Fitting an antibody to a MIP18 family-like domain

How does an antibody hold a surface that is partly oily and partly charged? Our target, a MIP18 family-like domain-containing protein from the FCB group, offers loops and strands bearing proline, leucine and phenylalanine, with glutamates close by. A binder has to cover the nonpolar parts without stranding polar groups away from water. Every structure and outcome here is a computational prediction, and none comes from an experiment.

Target sequence: MPTAPPVTEEAPATESPAAETSDESLTYVESSGPSADQPPVDKEDLKNRVTDMMRTIFDPEIPVNIYDIGLIYKIEPDDDGIVDLTMTLTTPNCPAAGILPGEVENKAKSVDGVREVRFELTFDPPWNPDMMSEGAKLELGMM

Starting antibody Fv: VH: EVKLEESGGGLVQPGGSMKLSCAASGFILKYFPMDWVRQSPEKGLEWVAEIKTKVKNYAIHYAESVKGRFTVSRDDSKSSVYLQMNSLRAEDTGIYYCSGFTLAYWGQGTLVTVSA VL: QVVLTQSPGIMSASPGEKVTITCSASSSVDSVYWFQQKPGTSPKLWIYSTSNLISGVPARFRGSGSGTSYSLTISRMEAEDAATYYCQQESDGIITFGGGTKLEIK

A model of the two together, with the target as the first chain:
Amino acid sequence: MPTAPPVTEEAPATESPAAETSDESLTYVESSGPSADQPPVDKEDLKNRVTDMMRTIFDPEIPVNIYDIGLIYKIEPDDDGIVDLTMTLTTPNCPAAGILPGEVENKAKSVDGVREVRFELTFDPPWNPDMMSEGAKLELGMM
Amino acid sequence: EVKLEESGGGLVQPGGSMKLSCAASGFILKYFPMDWVRQSPEKGLEWVAEIKTKVKNYAIHYAESVKGRFTVSRDDSKSSVYLQMNSLRAEDTGIYYCSGFTLAYWGQGTLVTVSA
Amino acid sequence: QVVLTQSPGIMSASPGEKVTITCSASSSVDSVYWFQQKPGTSPKLWIYSTSNLISGVPARFRGSGSGTSYSLTISRMEAEDAATYYCQQESDGIITFGGGTKLEIK
Repeated sequence: MPTAPPVTEEAPATESPAAETSDESLTYVESSGPSADQPPVDKEDLKNRVTDMMRTIFDPEIPVNIYDIGLIYKIEPDDDGIVDLTMTLTTPNCPAAGILPGEVENKAKSVDGVREVRFELTFDPPWNPDMMSEGAKLELGMM
Repeated sequence: EVKLEESGGGLVQPGGSMKLSCAASGFILKYFPMDWVRQSPEKGLEWVAEIKTKVKNYAIHYAESVKGRFTVSRDDSKSSVYLQMNSLRAEDTGIYYCSGFTLAYWGQGTLVTVSA
Repeated sequence: QVVLTQSPGIMSASPGEKVTITCSASSSVDSVYWFQQKPGTSPKLWIYSTSNLISGVPARFRGSGSGTSYSLTISRMEAEDAATYYCQQESDGIITFGGGTKLEIK
């Protein structure tokens, strides 16, 4: 049974919009809405890249990324690049509630190919330690 | 630190109207369903209303006792939740709490007294 | 609407005594939450999803149950446990509370 220290105060958020690269060559540029030349969304690749982004996010109380802790319940992109993303927190009164949902949604939106994120925070089912990956359990000394 | 602060309570005559506010800080309100719960010595704790998030289409549920008279709303850009109370009755008297996150966080409450 | 009936309405316990508070639902529910409230303060979530203690709740507390029958148990009563306890459930978007159990120290 891990005993977490009290939550630290809310850290100030820092930001930087991702730089967008654009091609402004003198070749003719189409301007009529979504281009018919866009390749279909590879949903498995997009799911994997969003998953990898989640592995870069850490819980402030548990020194393991949130994906390996088991806080991400669902990552489901559709054919249009809209991603259903469902997460939880370790407890309903978790101090990370002030920070973590925003970080998760923003980072998921930053993944190339994501058009929209439909973000849900839920406690059904409640998180429990058995939801951690085996590697996370070993790293925290639980097995 | 998560904080919820209710305001707008006071004395009102039966049939009157009152609007309660709840200011949220320490978390990003738009991610959380929010509730109003009231308490009186006669009835104990009584849930009043819940408003869901955008992903749930801002769905609203009311206790039967207040349906048609009360309106819950939210303004996520102002980190605020509201309860408009109309056609107030003596049995609406109580302490009104703003609560969030599956009732994990509670404000201090604001007293509403409905009396002639 | 699911009615939650708590029993007893009021009780006293001596220090060290085991305490059991029950919450009976009029129809089956998925889980029950428990709240502790002391006079002049807001309710505090104490036990969530039937059996999970909120951080900081002493280990002497236990929640259990399923279906229509739920309980909160204190293995050894302490003076600071004197409070009113409420159970709560949600079904079909409608939340109801039990009537409360006032627990006093002898």

Numbering runs sequentially along each chain. At the start, the binder's CDR-H1 lies against the helix carrying target E105, and CDR-H2 meets the strand carrying target E120. CDR-H3 and the light chain gather around the loop containing target P92 and N93. Each trial is compared with the baseline, the best design up to that point.

1. We begin with heavy-chain F32Y and light-chain S49G, and predicted affinity decreases. In CDR-H1, F32 rests against target A97 and L121. Tyrosine keeps L121 and hydrogen-bonds to the A97 backbone. In CDR-L2, glycine only grazes target P126, which serine sat against. The pose shifts, and light-chain Y48 gains a hydrogen bond to the target T90 backbone. New hydrogen bonds evidently need not repay other changes, though we cannot assign the loss to either mutation. The baseline stays.

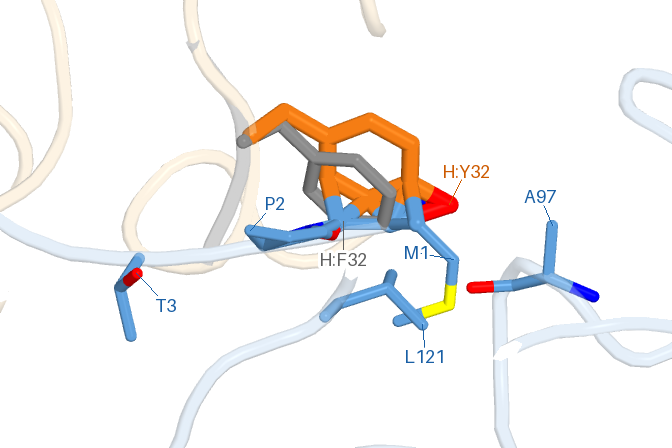
Heavy-chain F32Y near target A97 and L121, with the old binder laid onto the new pose; in close-ups the old side chain is gray, the new one orange and the target blue. Dashes in these pictures mark polar contacts in a single prediction; only those that persist from model to model count as bonds in the text.

2. With heavy-chain K56S, predicted affinity falls sharply. This CDR-H2 lysine forms a salt bridge with target E120. Serine, short and uncharged, makes no lasting contact, and the pose moves. Since this is the only mutation, losing a positive charge that reaches the glutamate is the likely cause. We keep lysine.

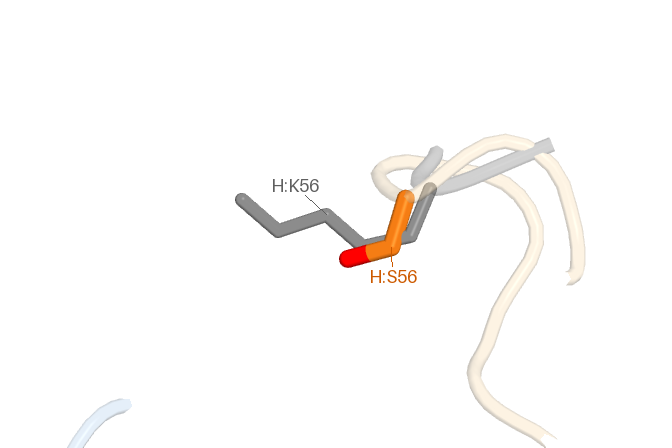
Heavy-chain K56S, with the old binder laid onto the new pose and no target residue near enough to draw.

3. Next door, heavy-chain V55I leaves predicted affinity about the same. Valine lies against target E120, while isoleucine, one carbon larger, lies against R118 in a shifted pose. Both target residues have carbon stretches that a nonpolar group can cover, so this looks like an even trade. Valine remains.

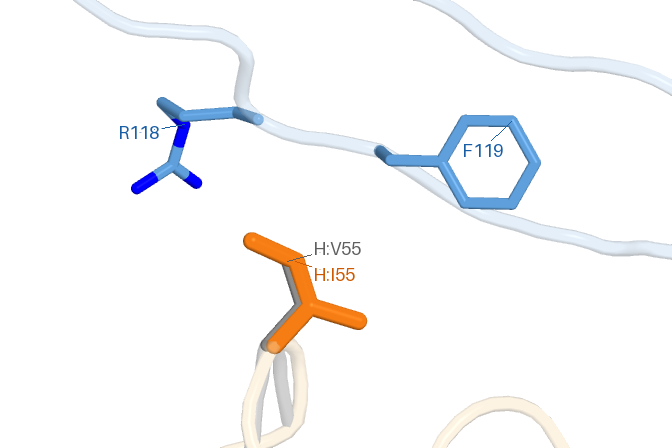
Heavy-chain V55I beside target R118 and F119, with the old binder laid onto the new pose.

4. The pair heavy-chain Y105N and light-chain Y48M ranks lower. In CDR-H3, Y105 covers target N93 and hydrogen-bonds to its backbone, whereas the smaller asparagine just brushes P92. At framework position 48, methionine keeps the contact with target P92 and adds P126. As the pose shifts, heavy-chain T102 meets target F123, but light-chain L45 loses P92 and light-chain I54 loses N93. The grip on this loop seems to loosen, and neither mutation is kept.

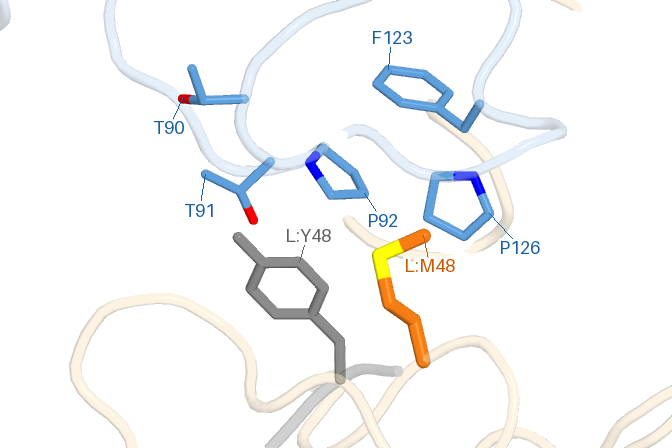
Light-chain Y48M among target T90, T91, P92, F123 and P126.

5. Heavy-chain T102V comes next, and predicted affinity rises. This CDR-H3 threonine has no stable contact with the target. Valine has nearly the same shape, with a methyl in place of the hydroxyl, and settles against target P92. A proline ring offers no hydrogen bond to a hydroxyl, so a nonpolar neighbor plausibly suits it better. The pose also adjusts: heavy-chain V55 now touches both target R118 and E120, and heavy-chain F101 reaches L89 and T122. T102V enters the baseline.

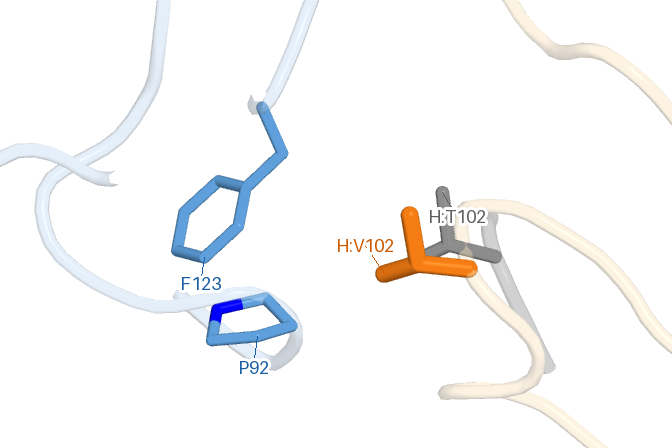
Heavy-chain T102V beside target P92 and F123.

6. For heavy-chain G26R, the calculation shows no real preference. Glycine at this CDR-H1 position scarcely meets target G98, and arginine does no more. The added charge finds no partner on the target, which probably explains the indifference. The baseline is unchanged.

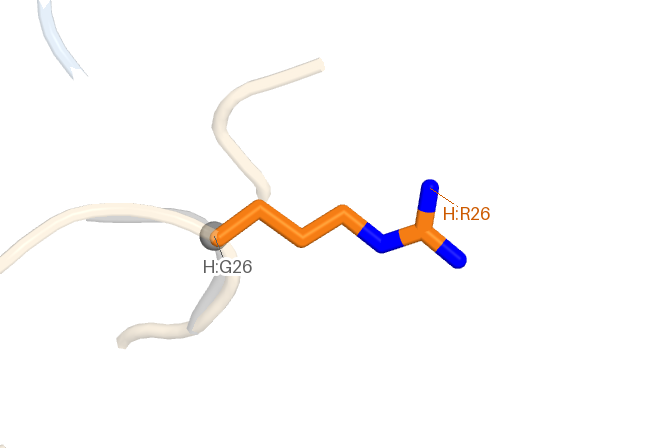
Heavy-chain G26R, with no target residue close enough to be drawn.

7. Together, heavy-chain V55S and F101V are strongly disfavored by the calculation. Serine 55 keeps target R118, loses E120 and hydrogen-bonds to the F119 backbone. In CDR-H3, the F101 ring spans target L89, P92, L121, T122 and F123, but valine reaches only F123. Light-chain Y48 also loses its contact with F123. Uncovering this largely hydrophobic patch is the likelier cost, although the pair does not isolate it. Both mutations are dropped.

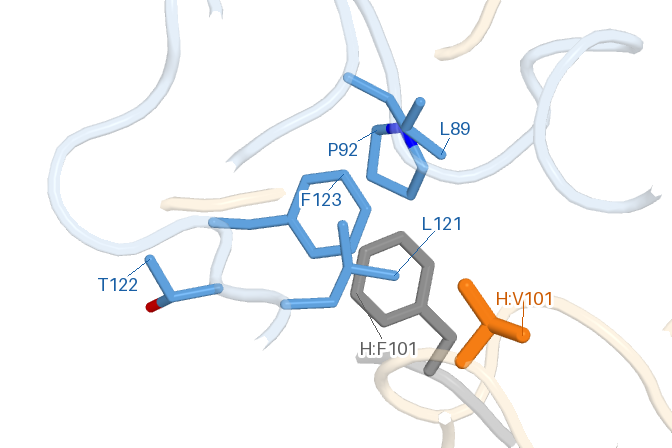
Heavy-chain F101V facing target L89, P92, L121, T122 and F123.

8. Combining heavy-chain Y105K with light-chain S49A, we see predicted affinity decrease steeply. In the current baseline, Y105 lies on target N93 and hydrogen-bonds to the P92 backbone. Lysine holds neither, while alanine 49 preserves the contact with target P126. Heavy-chain F101 also slips off target L89, P92 and L121 toward A97. As with asparagine in trial 4, the replacement fails to cover N93, suggesting that the broad tyrosine ring helps seat CDR-H3. We retain the baseline.

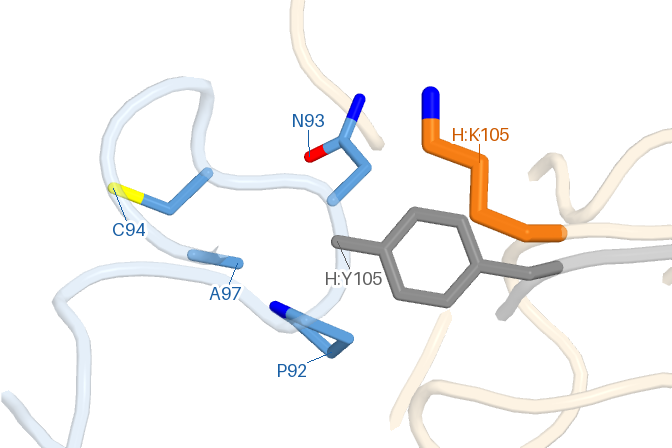
Heavy-chain Y105K near target P92, N93, C94 and A97.

9. The design with heavy-chain A104V and light-chain I54L ranks far lower. Locally, little seems amiss. Valine in CDR-H3 keeps alanine's contact with target P92 and adds N93, and leucine in CDR-L2 touches both, as isoleucine did. But heavy-chain F101 and V102 lose P92, and heavy-chain Y105 loses N93. Extra bulk or altered branching may push the neighbors off this closely surrounded loop. Neither mutation carries forward.

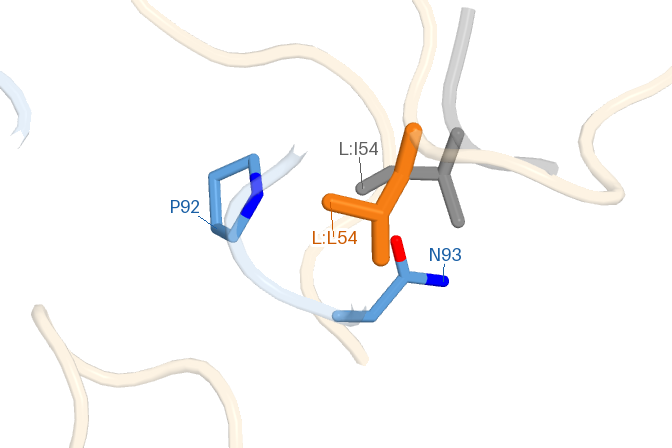
Light-chain I54L beside target P92 and N93.

10. Heavy-chain F32W with heavy-chain V55L is far inferior by the score. Tryptophan still meets target A97 and L121, and leucine still meets R118 and E120, so the larger side chains gain no partners. Elsewhere, heavy-chain F101 loses target T122, heavy-chain Y105 loses N93, and heavy-chain K30 comes close to target K109, a like charge. Light-chain S55 gains a backbone hydrogen bond with target N93. The damage may be indirect, since the mutated residues' own contacts do not explain it. The baseline holds.

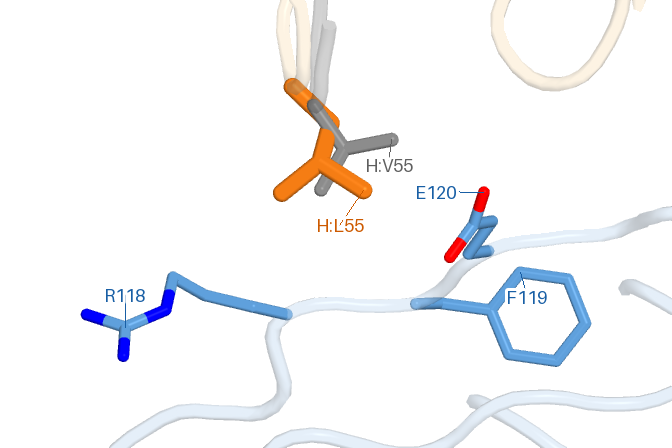
Heavy-chain V55L against target R118, F119 and E120.

11. When we make heavy-chain K56N and light-chain S49I, predicted affinity falls a long way. Asparagine, like serine in trial 2, gives up the salt bridge to target E120 and finds no replacement. Isoleucine keeps target P126 and adds D124, and light-chain N52 and S55 gain contacts too. Meanwhile, heavy-chain F32 loses target A97, heavy-chain F101 loses T122, and light-chain Y48 loses F123. The result fits a need for charge at heavy-chain 56, though S49I may contribute. We discard both.

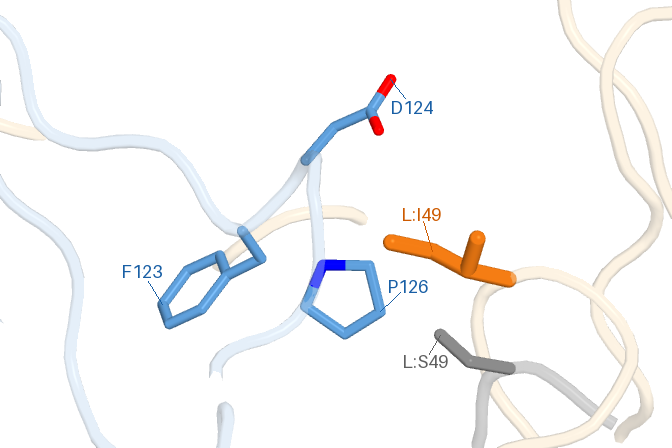
Light-chain S49I near target F123, D124 and P126.

12. On its own, heavy-chain K30G ranks lower. This CDR-H1 lysine forms a salt bridge with E105 on the target helix, and glycine leaves no steady contact there. Light-chain Y48 picks up a hydrogen bond to the target T90 backbone, apparently without making up the difference. This charge pair seems useful too, though removing it costs less than K56S did. Lysine stays.

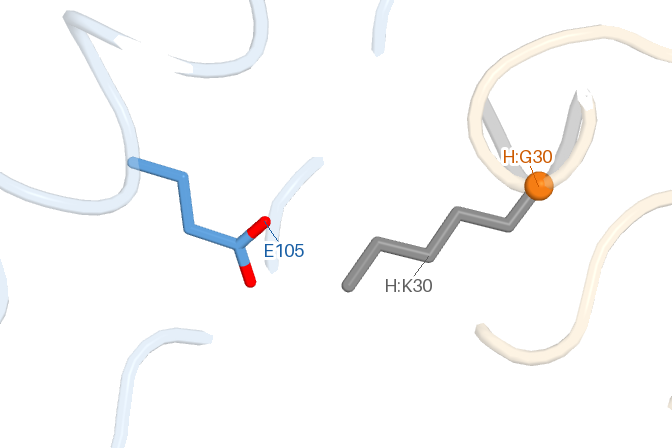
Heavy-chain K30G opposite target E105.

13. Heavy-chain F101I and A104N bring a large decrease in predicted affinity. Isoleucine, like valine earlier, retains only target F123 from the patch that phenylalanine covers. Asparagine 104 touches target P92 and N93 and hydrogen-bonds to the P92 backbone. The light chain gains some contacts, but heavy-chain F32, V55 and Y105 lose target A97, E120 and N93 respectively. Being hydrophobic appears insufficient at 101, where the ring's reach seems to matter. Both enlargements at 104 also coincide with Y105 leaving N93, so that mutation may share the cost. Neither is kept.

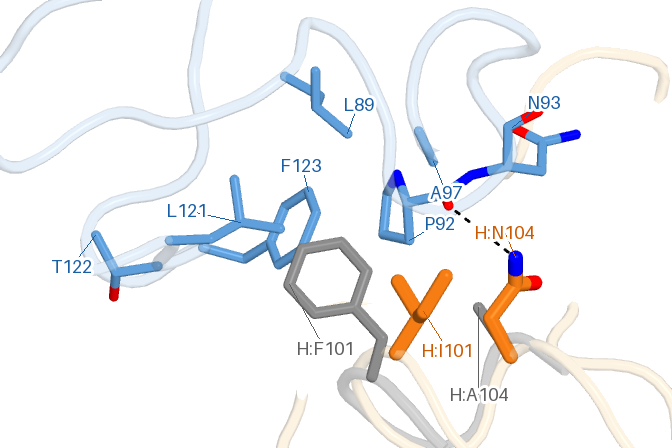
Heavy-chain F101I and A104N around target L89, P92, N93, A97, L121, T122 and F123.

14. With heavy-chain F27L and P33K, both in CDR-H1, predicted affinity increases. Leucine only skims target A97 and G98, as phenylalanine did, and neither proline nor lysine at 33 has a persistent target contact. The contacts therefore do not explain the gain. A change in the loop's shape or flexibility is possible, but neither mutation can be credited alone. Both join the baseline.

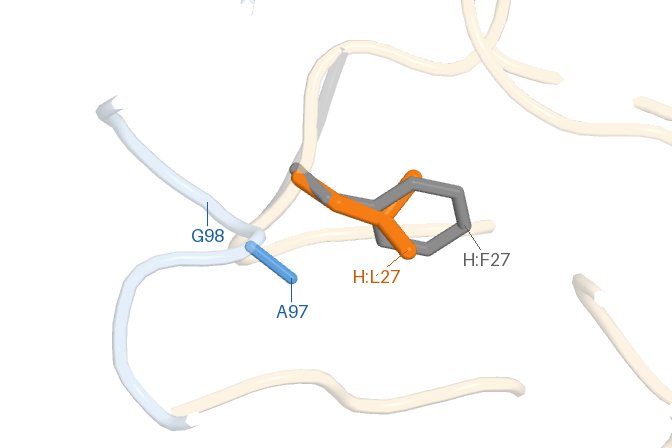
Heavy-chain F27L near target A97 and G98.

The best design overall carries heavy-chain F27L, P33K and T102V, with the light chain unchanged. It ranks far higher than the start, and its interface is predicted with confidence.

Final design: VH: EVKLEESGGGLVQPGGSMKLSCAASGLILKYFKMDWVRQSPEKGLEWVAEIKTKVKNYAIHYAESVKGRFTVSRDDSKSSVYLQMNSLRAEDTGIYYCSGFVLAYWGQGTLVTVSA VL: QVVLTQSPGIMSASPGEKVTITCSASSSVDSVYWFQQKPGTSPKLWIYSTSNLISGVPARFRGSGSGTSYSLTISRMEAEDAATYYCQQESDGIITFGGGTKLEIK

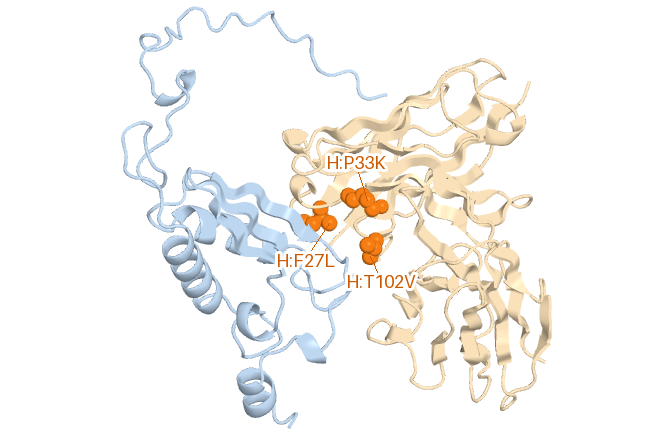
The whole final complex, with the target pale blue, the binder pale orange and side chains that differ from the start as orange spheres.

So what does this target want? The predictions favor a nonpolar center, with an aromatic ring at heavy-chain 101 spanning the patch from target L89 to F123, and valine at 102 against P92 and F123. They also favor lysines at heavy-chain 56 and 30, paired with target E120 and E105.

The best model keeps a small alanine at heavy-chain 104 and tyrosine at 105 over the P92–N93 loop, flanked by light-chain L45, Y48 and I54, although the substitutions tried among these all came in pairs. Heavy-chain F32 covers target A97 and L121, and valine or isoleucine serves at 55. Heavy-chain Y31 lies on the helix and hydrogen-bonds to E105, but is never varied. In CDR-H1, L27 and K33 are favored as a pair.

The calculations advise against removing either salt bridge, replacing the CDR-H3 rings at 101 and 105, or crowding the loop around target P92. An extra hydrogen bond or contact is no sign of better predicted binding when neighboring residues lose their hold.